The binder covers a largely nonpolar surface of Rhizobium acylphosphatase, where helices meet a loop and the edge of a strand, with arginines along one rim. All structures and effects on binding described here are computed, not measured, and may not hold in an experiment.

Target sequence: MNAAIRFTFMGTIACDSFLEFARHRARRLDLDLDIGRCDNARVELTVQGQEALVDMFEMACSLGPYDCIILDVHRTETALKDTLH

Starting minibinder, 92 residues: SDELKEAAKGLMREVAKINKGLKIAIEAAKGKKGDPEKYKAARQSIRAAAQKAVEHLDILFRYAPEELMDEIKELREELKRIKRRHQALYRN

Binder helix 1 runs from target M59 and L63 to the stretch from I69 to D72, while helix 3 covers target M56 and A60 and reaches R25 and R28. Each candidate is made from the reference, the best design so far. Mutated residues always belong to the binder, and their contact partners to the target.

## Candidate 1: I26K/E71K/L79F

In the starting design, I26 rests on target L71 and L79 on L63, while E71 forms salt bridges with R25 and R28 and lies against L29 and M56. Mutating all three gives much lower predicted affinity and no reliable pose. Lysine at 71 may be repelled by the arginines, although its effect is not isolated.

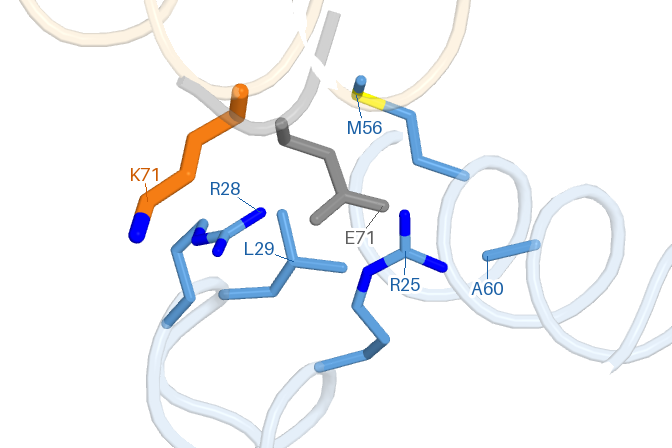
E71K overlaid on the reference pose near target R25, R28, L29, M56 and A60, with the old side chain gray, the new one orange and target residues blue. Each close-up shows one of several predicted models, with close polar atoms joined by dashes; some don't hold up in repeat predictions, and the text doesn't count them.

## Candidate 2: N19L/L79F

N19 hydrogen-bonds to the target backbone at S62 and I70, and L79 contacts L63. Predicted affinity is lower, and the binder's placement is uncertain. Leucine cannot make the side-chain hydrogen bonds of asparagine, and phenylalanine may crowd L63.

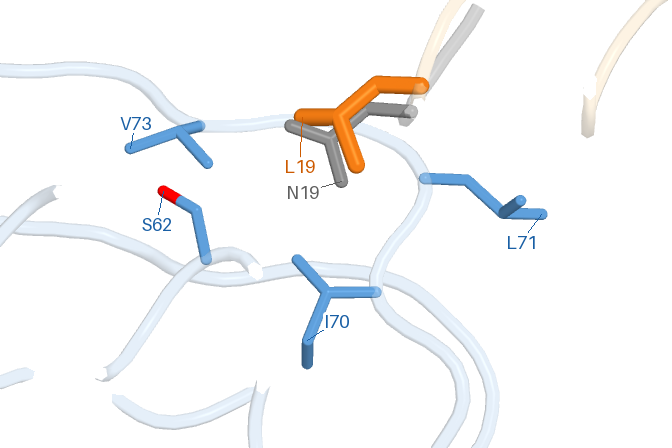
N19L beside target S62, I70, L71 and V73.

## Candidate 3: K20E/R62K

Neither K20 in helix 1 nor R62 in helix 2 touches the target consistently. The pair of mutations leaves predicted affinity much lower, with no dependable pose. The contacts do not explain this loss.

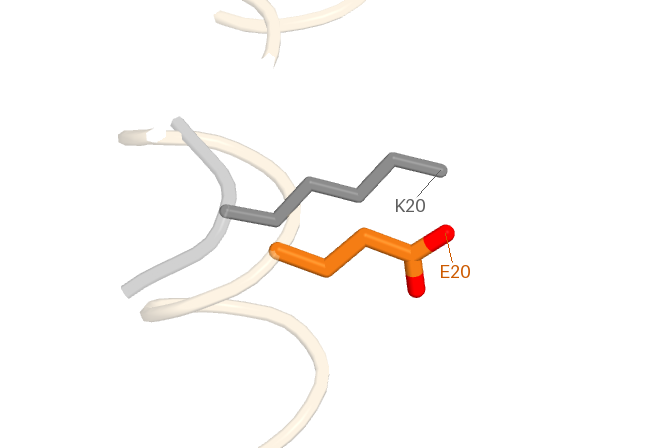
K20E, with no target residue near enough to draw.

## Candidate 4: L22F/L68F

Phenylalanines replace L22, which touches target I69, and L68, which sits against L53 and M56. The result is lower predicted affinity and an unresolved binding mode. One or both rings may fit poorly in the space that leucine occupies.

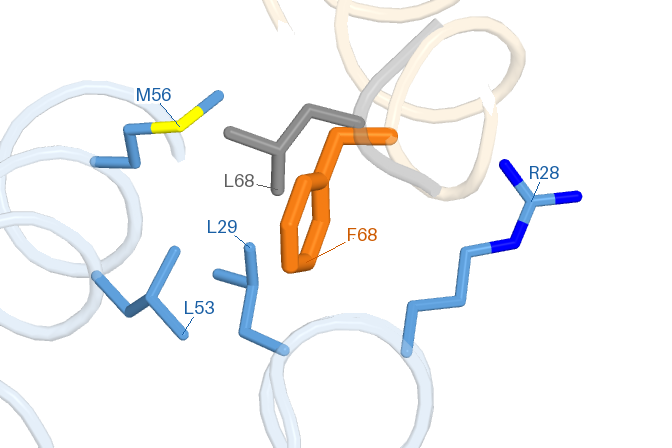
L68F among target R28, L29, L53 and M56.

## Candidate 5: V15K/N19R/E71N

V15 lies on target S62 and L63, N19 bonds to the nearby backbone, and E71 pairs with the rim arginines. Affinity is predicted to be far lower, and no clear pose emerges. Placing a charge against L63 and giving up the polar contacts could both contribute.

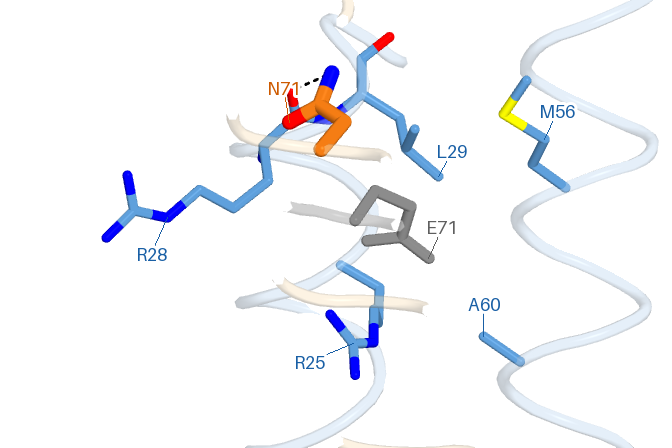
E71N with target R25, R28, L29, M56 and A60.

## Candidate 6: E71M/I72T/L79Y

These helix 3 mutations replace the salt-bridging E71, its neighbor I72, which grazes target M56, and L79, which meets L63. Predicted affinity is much lower, without a trustworthy pose. Loss of the acid and added bulk near L63 are plausible causes that cannot be separated here.

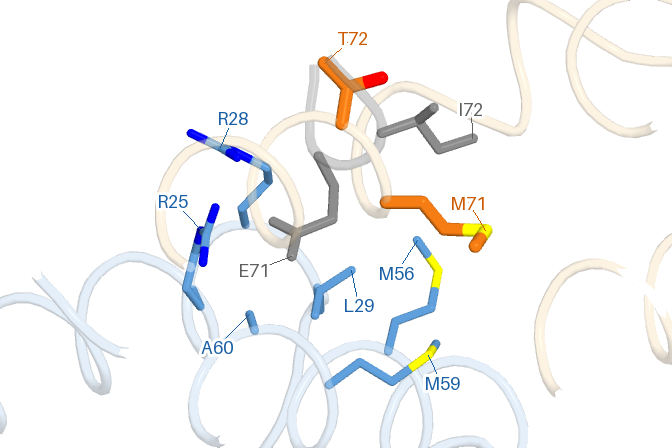
E71M/I72T overlaid on the reference pose near target R25, R28, M56 and M59.

## Candidate 7: L22R/I82T

L22 contacts target I69, whereas I82 only brushes L63. Predicted affinity is much higher, and this candidate becomes the reference. R22 keeps the I69 contact and adds hydrogen bonds to the backbone of S62, L63 and I70, while T82 remains peripheral. The contacts suggest that arginine's long chain delivers hydrogen-bond donors to exposed carbonyls around the loop, though neither mutation is tested alone.

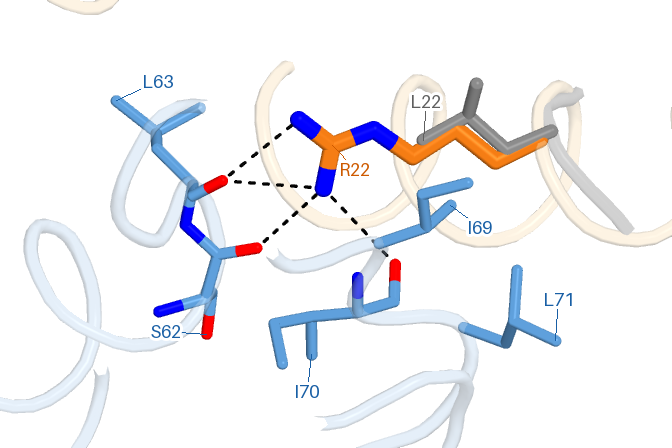
L22R beside target S62, L63, I69, I70 and L71.

## Candidate 8: N19L/R22I/E71D

N19 and R22 both bond to the target backbone, and E71 bridges to R25 and R28. Relative to the new reference, predicted affinity is far lower, and the pose is uncertain. Nonpolar side chains at 19 and 22 forfeit those hydrogen bonds, and the shorter aspartate may reach the arginines less easily.

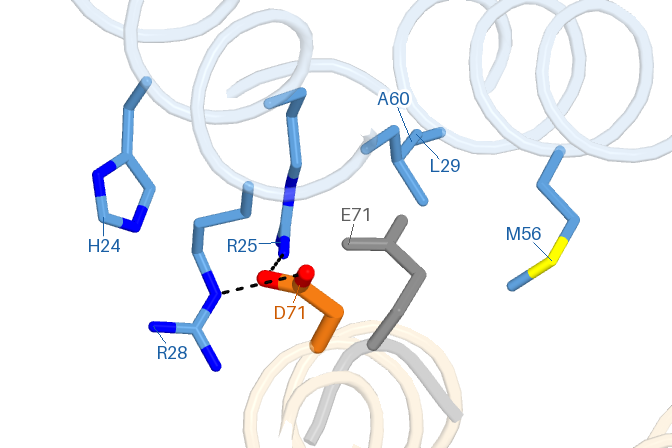
E71D near target H24, R25, R28, L29 and M56.

## Candidate 9: N19Q/K23R

N19 bonds to the backbone of target S62 and I70, while K23 touches L71 and pairs with D72. Predicted affinity is essentially unchanged, so the reference stays. Q19 hydrogen-bonds to S62, and R23 retains the salt bridge while bonding to the L71 backbone. These contacts may offset the hydrogen bonds lost to I70 and, elsewhere, to target R28 and Y66.

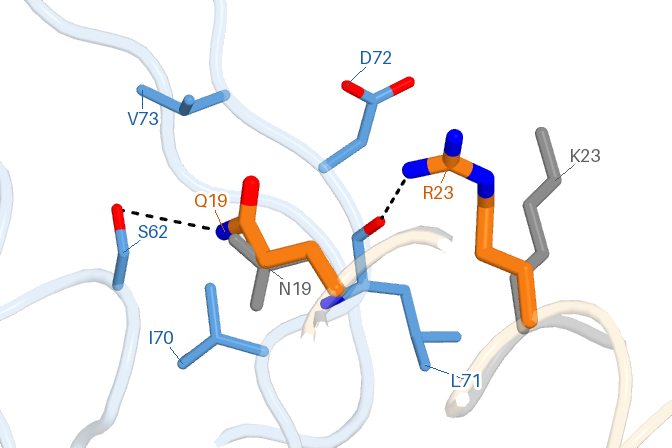
N19Q/K23R with target S62, I70, L71, D72 and V73.

## Candidate 10: E74L/E78D

E74 forms salt bridges with target R25 and R28 and a hydrogen bond with H24; E78 pairs with R25 and touches F21 and L63. Predicted affinity stays about level, and the mutations are not kept. L74 lies along both arginines, D78 still pairs with R25, and binder D70 gains a salt bridge to R28. Neighboring acids thus appear able to cover for E74.

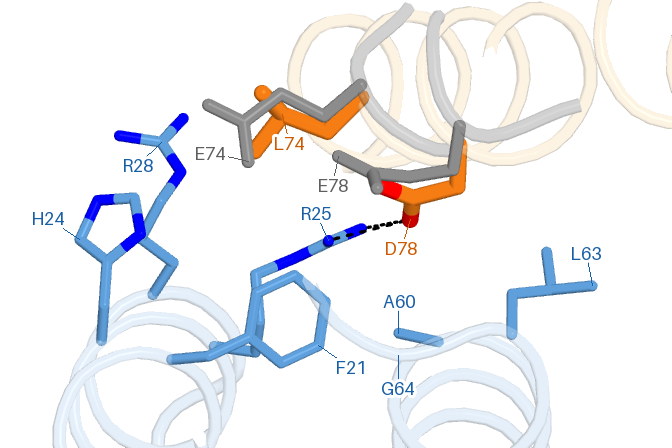
E74L/E78D near target F21, H24, R25, R28 and L63.

## Candidate 11: R22W/E78V

Tryptophan replaces the backbone-bonding R22, and valine replaces E78, a partner of target R25. This combination has much lower predicted affinity. W22 still touches I69, and V78 touches F21 and L63, but the polar contacts of both positions disappear, as does the bridge from binder E71 to R28. Nonpolar contact seems a poor substitute for them.

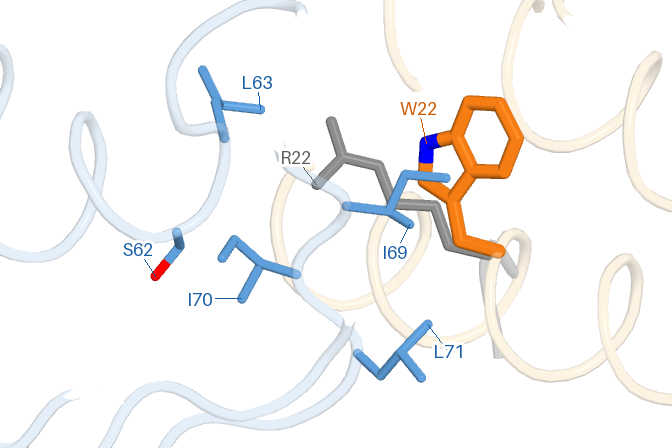
R22W beside target S62, L63, I69, I70 and L71.

## Candidate 12: K23A/E71I/L75M

K23 pairs with target D72, E71 pairs with R25 and R28, and L75 sits on A60. Predicted affinity comes out lower. I71 preserves contact with R28, L29 and M56, and M75 adds M59, but A23 only skims I69. The missing salt bridges probably matter, along with the loss of bonds from binder R22 to S62 and L63.

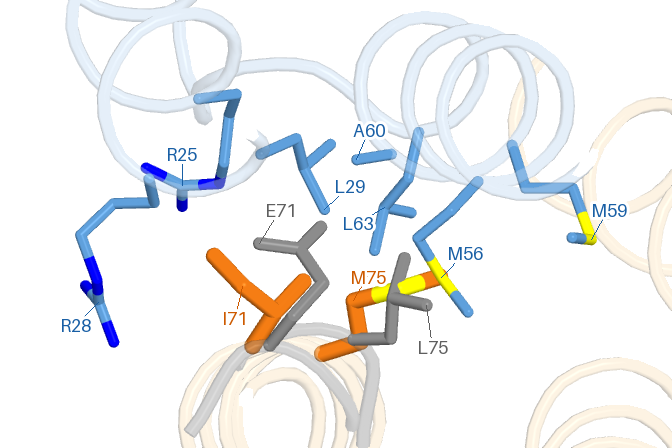
E71I/L75M among target R25, R28, L29, M56, M59 and A60.

## Candidate 13: R22L/S45K/Y90L

R22 bonds to the target backbone, S45 has no persistent partner, and Y90 lightly touches I69. With these mutations, predicted affinity is far lower. L22 meets target L71, while K45 and L90 make no stable contact. Losing the arginine's hydrogen bonds is the likeliest explanation.

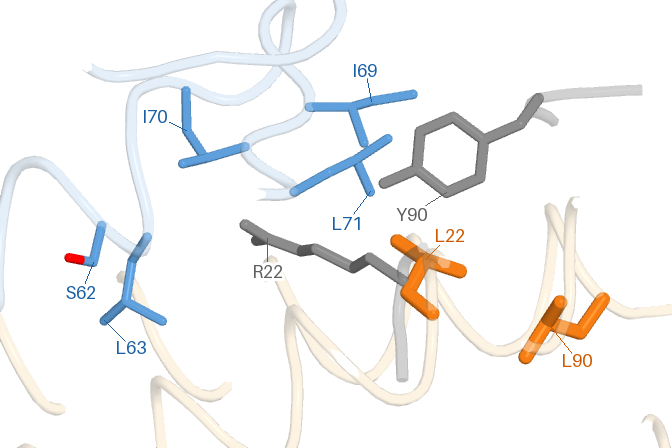
R22L/Y90L with target S62, L63, I69, I70 and L71.

## Candidate 14: L11F/A16L/H86Y

L11 rests on target M59, while A16 and H86 have no regular contact. Predicted affinity is higher, and all three mutations pass into the reference. F11 stays on M59, L16 reaches I70 and L71, and Y86 remains without a steady partner. The pose shifts: binder M12 and V15 gain contact with S62, and R22 now bonds to the backbone of Y66 and C68. Broader nonpolar coverage by helix 1 may explain the gain, but no single mutation can be credited.

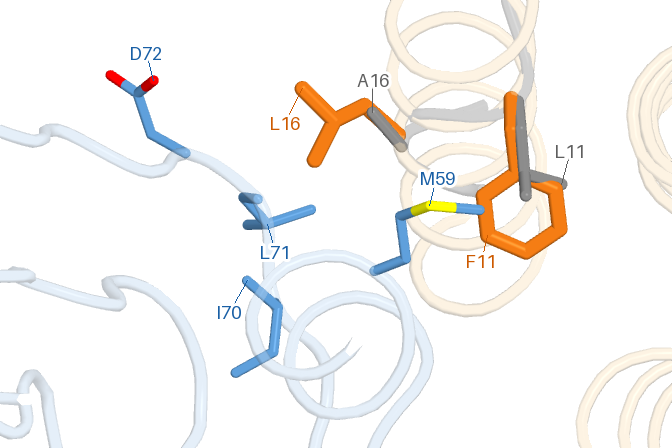
L11F/A16L near target M59, I70, L71 and D72, with the earlier binder overlaid on the new pose.

## Candidate 15: N19M/R22I/E71Q

N19 bonds to the target backbone at S62 and I70, R22 does so at Y66 and C68, and E71 pairs with the arginines. Predicted affinity is much lower, and the binder cannot be placed reliably. Removing polar anchors from both contacting helices probably accounts for this.

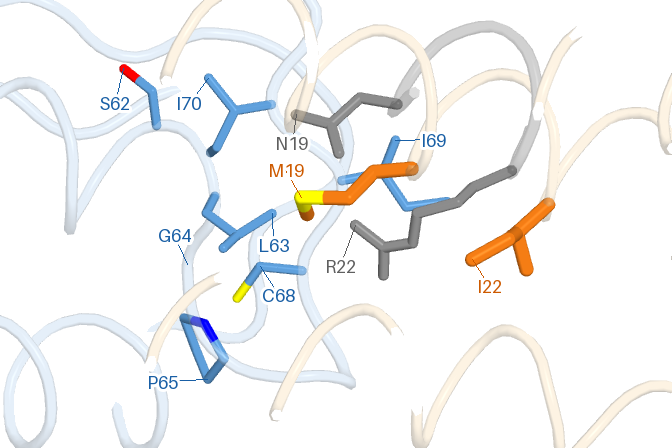
N19M/R22I overlaid on the reference pose near target S62, L63, C68, I69 and I70.

## Candidate 16: R22L/R85K

Both arginines meet the target loop, R22 through backbone hydrogen bonds and R85 by lying against Y66. Replacing them yields far lower predicted affinity. L22 has no lasting contact, whereas K85 keeps Y66 and bonds to the backbone of P65 and C68. Those new bonds apparently do not make up for what the arginines provide.

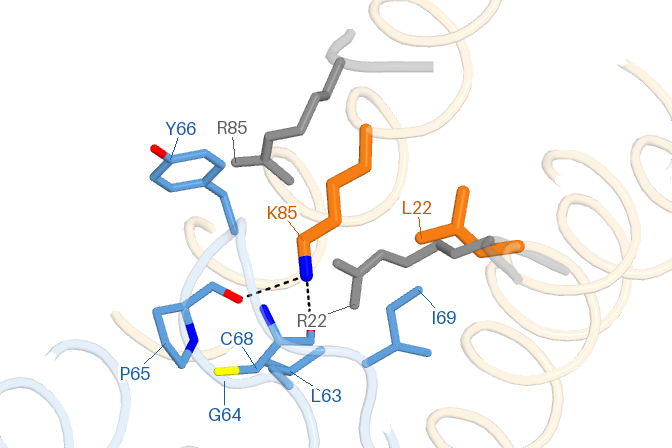
R22L/R85K beside target P65, Y66, C68 and I69.

## Candidate 17: F11L/R85K

F11, which covers target M59, returns to leucine, and R85, which contacts Y66, becomes lysine. Predicted affinity is much lower. L11 still touches M59, but K85 has no consistent partner, and binder L75 loses M59 and A60. The ring may help seat the helices around M59, although R85K, shared with the previous candidate, could also be responsible.

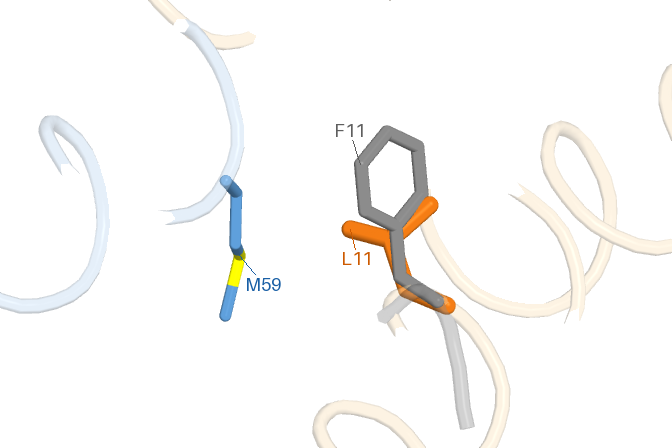
F11L next to target M59.

## The final design and the target's preferences

The best design is candidate 14, which carries L11F/A16L/L22R/I82T/H86Y. Its predicted affinity is much higher than that of the starting design, and its interface is modelled with confidence.

Final sequence: SDELKEAAKGFMREVLKINKGRKIAIEAAKGKKGDPEKYKAARQSIRAAAQKAVEHLDILFRYAPEELMDEIKELREELKRTKRRYQALYRN

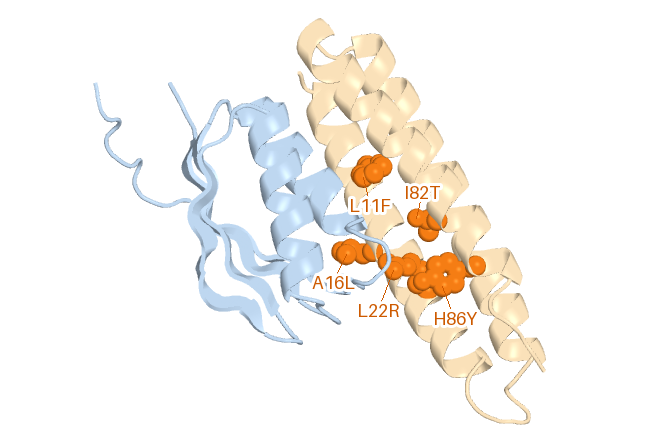
The final complex, with the target pale blue, the binder pale orange and side chains that differ from the start as orange spheres.

The predictions favor a nonpolar center. Binder F11, M12, L60 and L75 surround target M59, V15 and L79 meet L63, L16 covers I70 and L71, and L68 contacts L53 and M56. Larger side chains at 11 and 16 accompany a gain, whereas every candidate with an aromatic at 68 or 79, or lysine at 15, has lower predicted affinity.

Around that center, the predictions favor hydrogen-bond donors facing the target backbone and an acid facing R25 and R28. This means arginine at binder position 22, an amide at 19 (asparagine, or glutamine alongside R23) and glutamate at 71. R85 against target Y66 is also worth keeping, while position 74 tolerates leucine when nearby acids remain. Because all mutations are tested in combination, these assignments are inferences. The changes that the predictions most consistently disfavor are nonpolar replacements of N19 or R22 and loss of E71.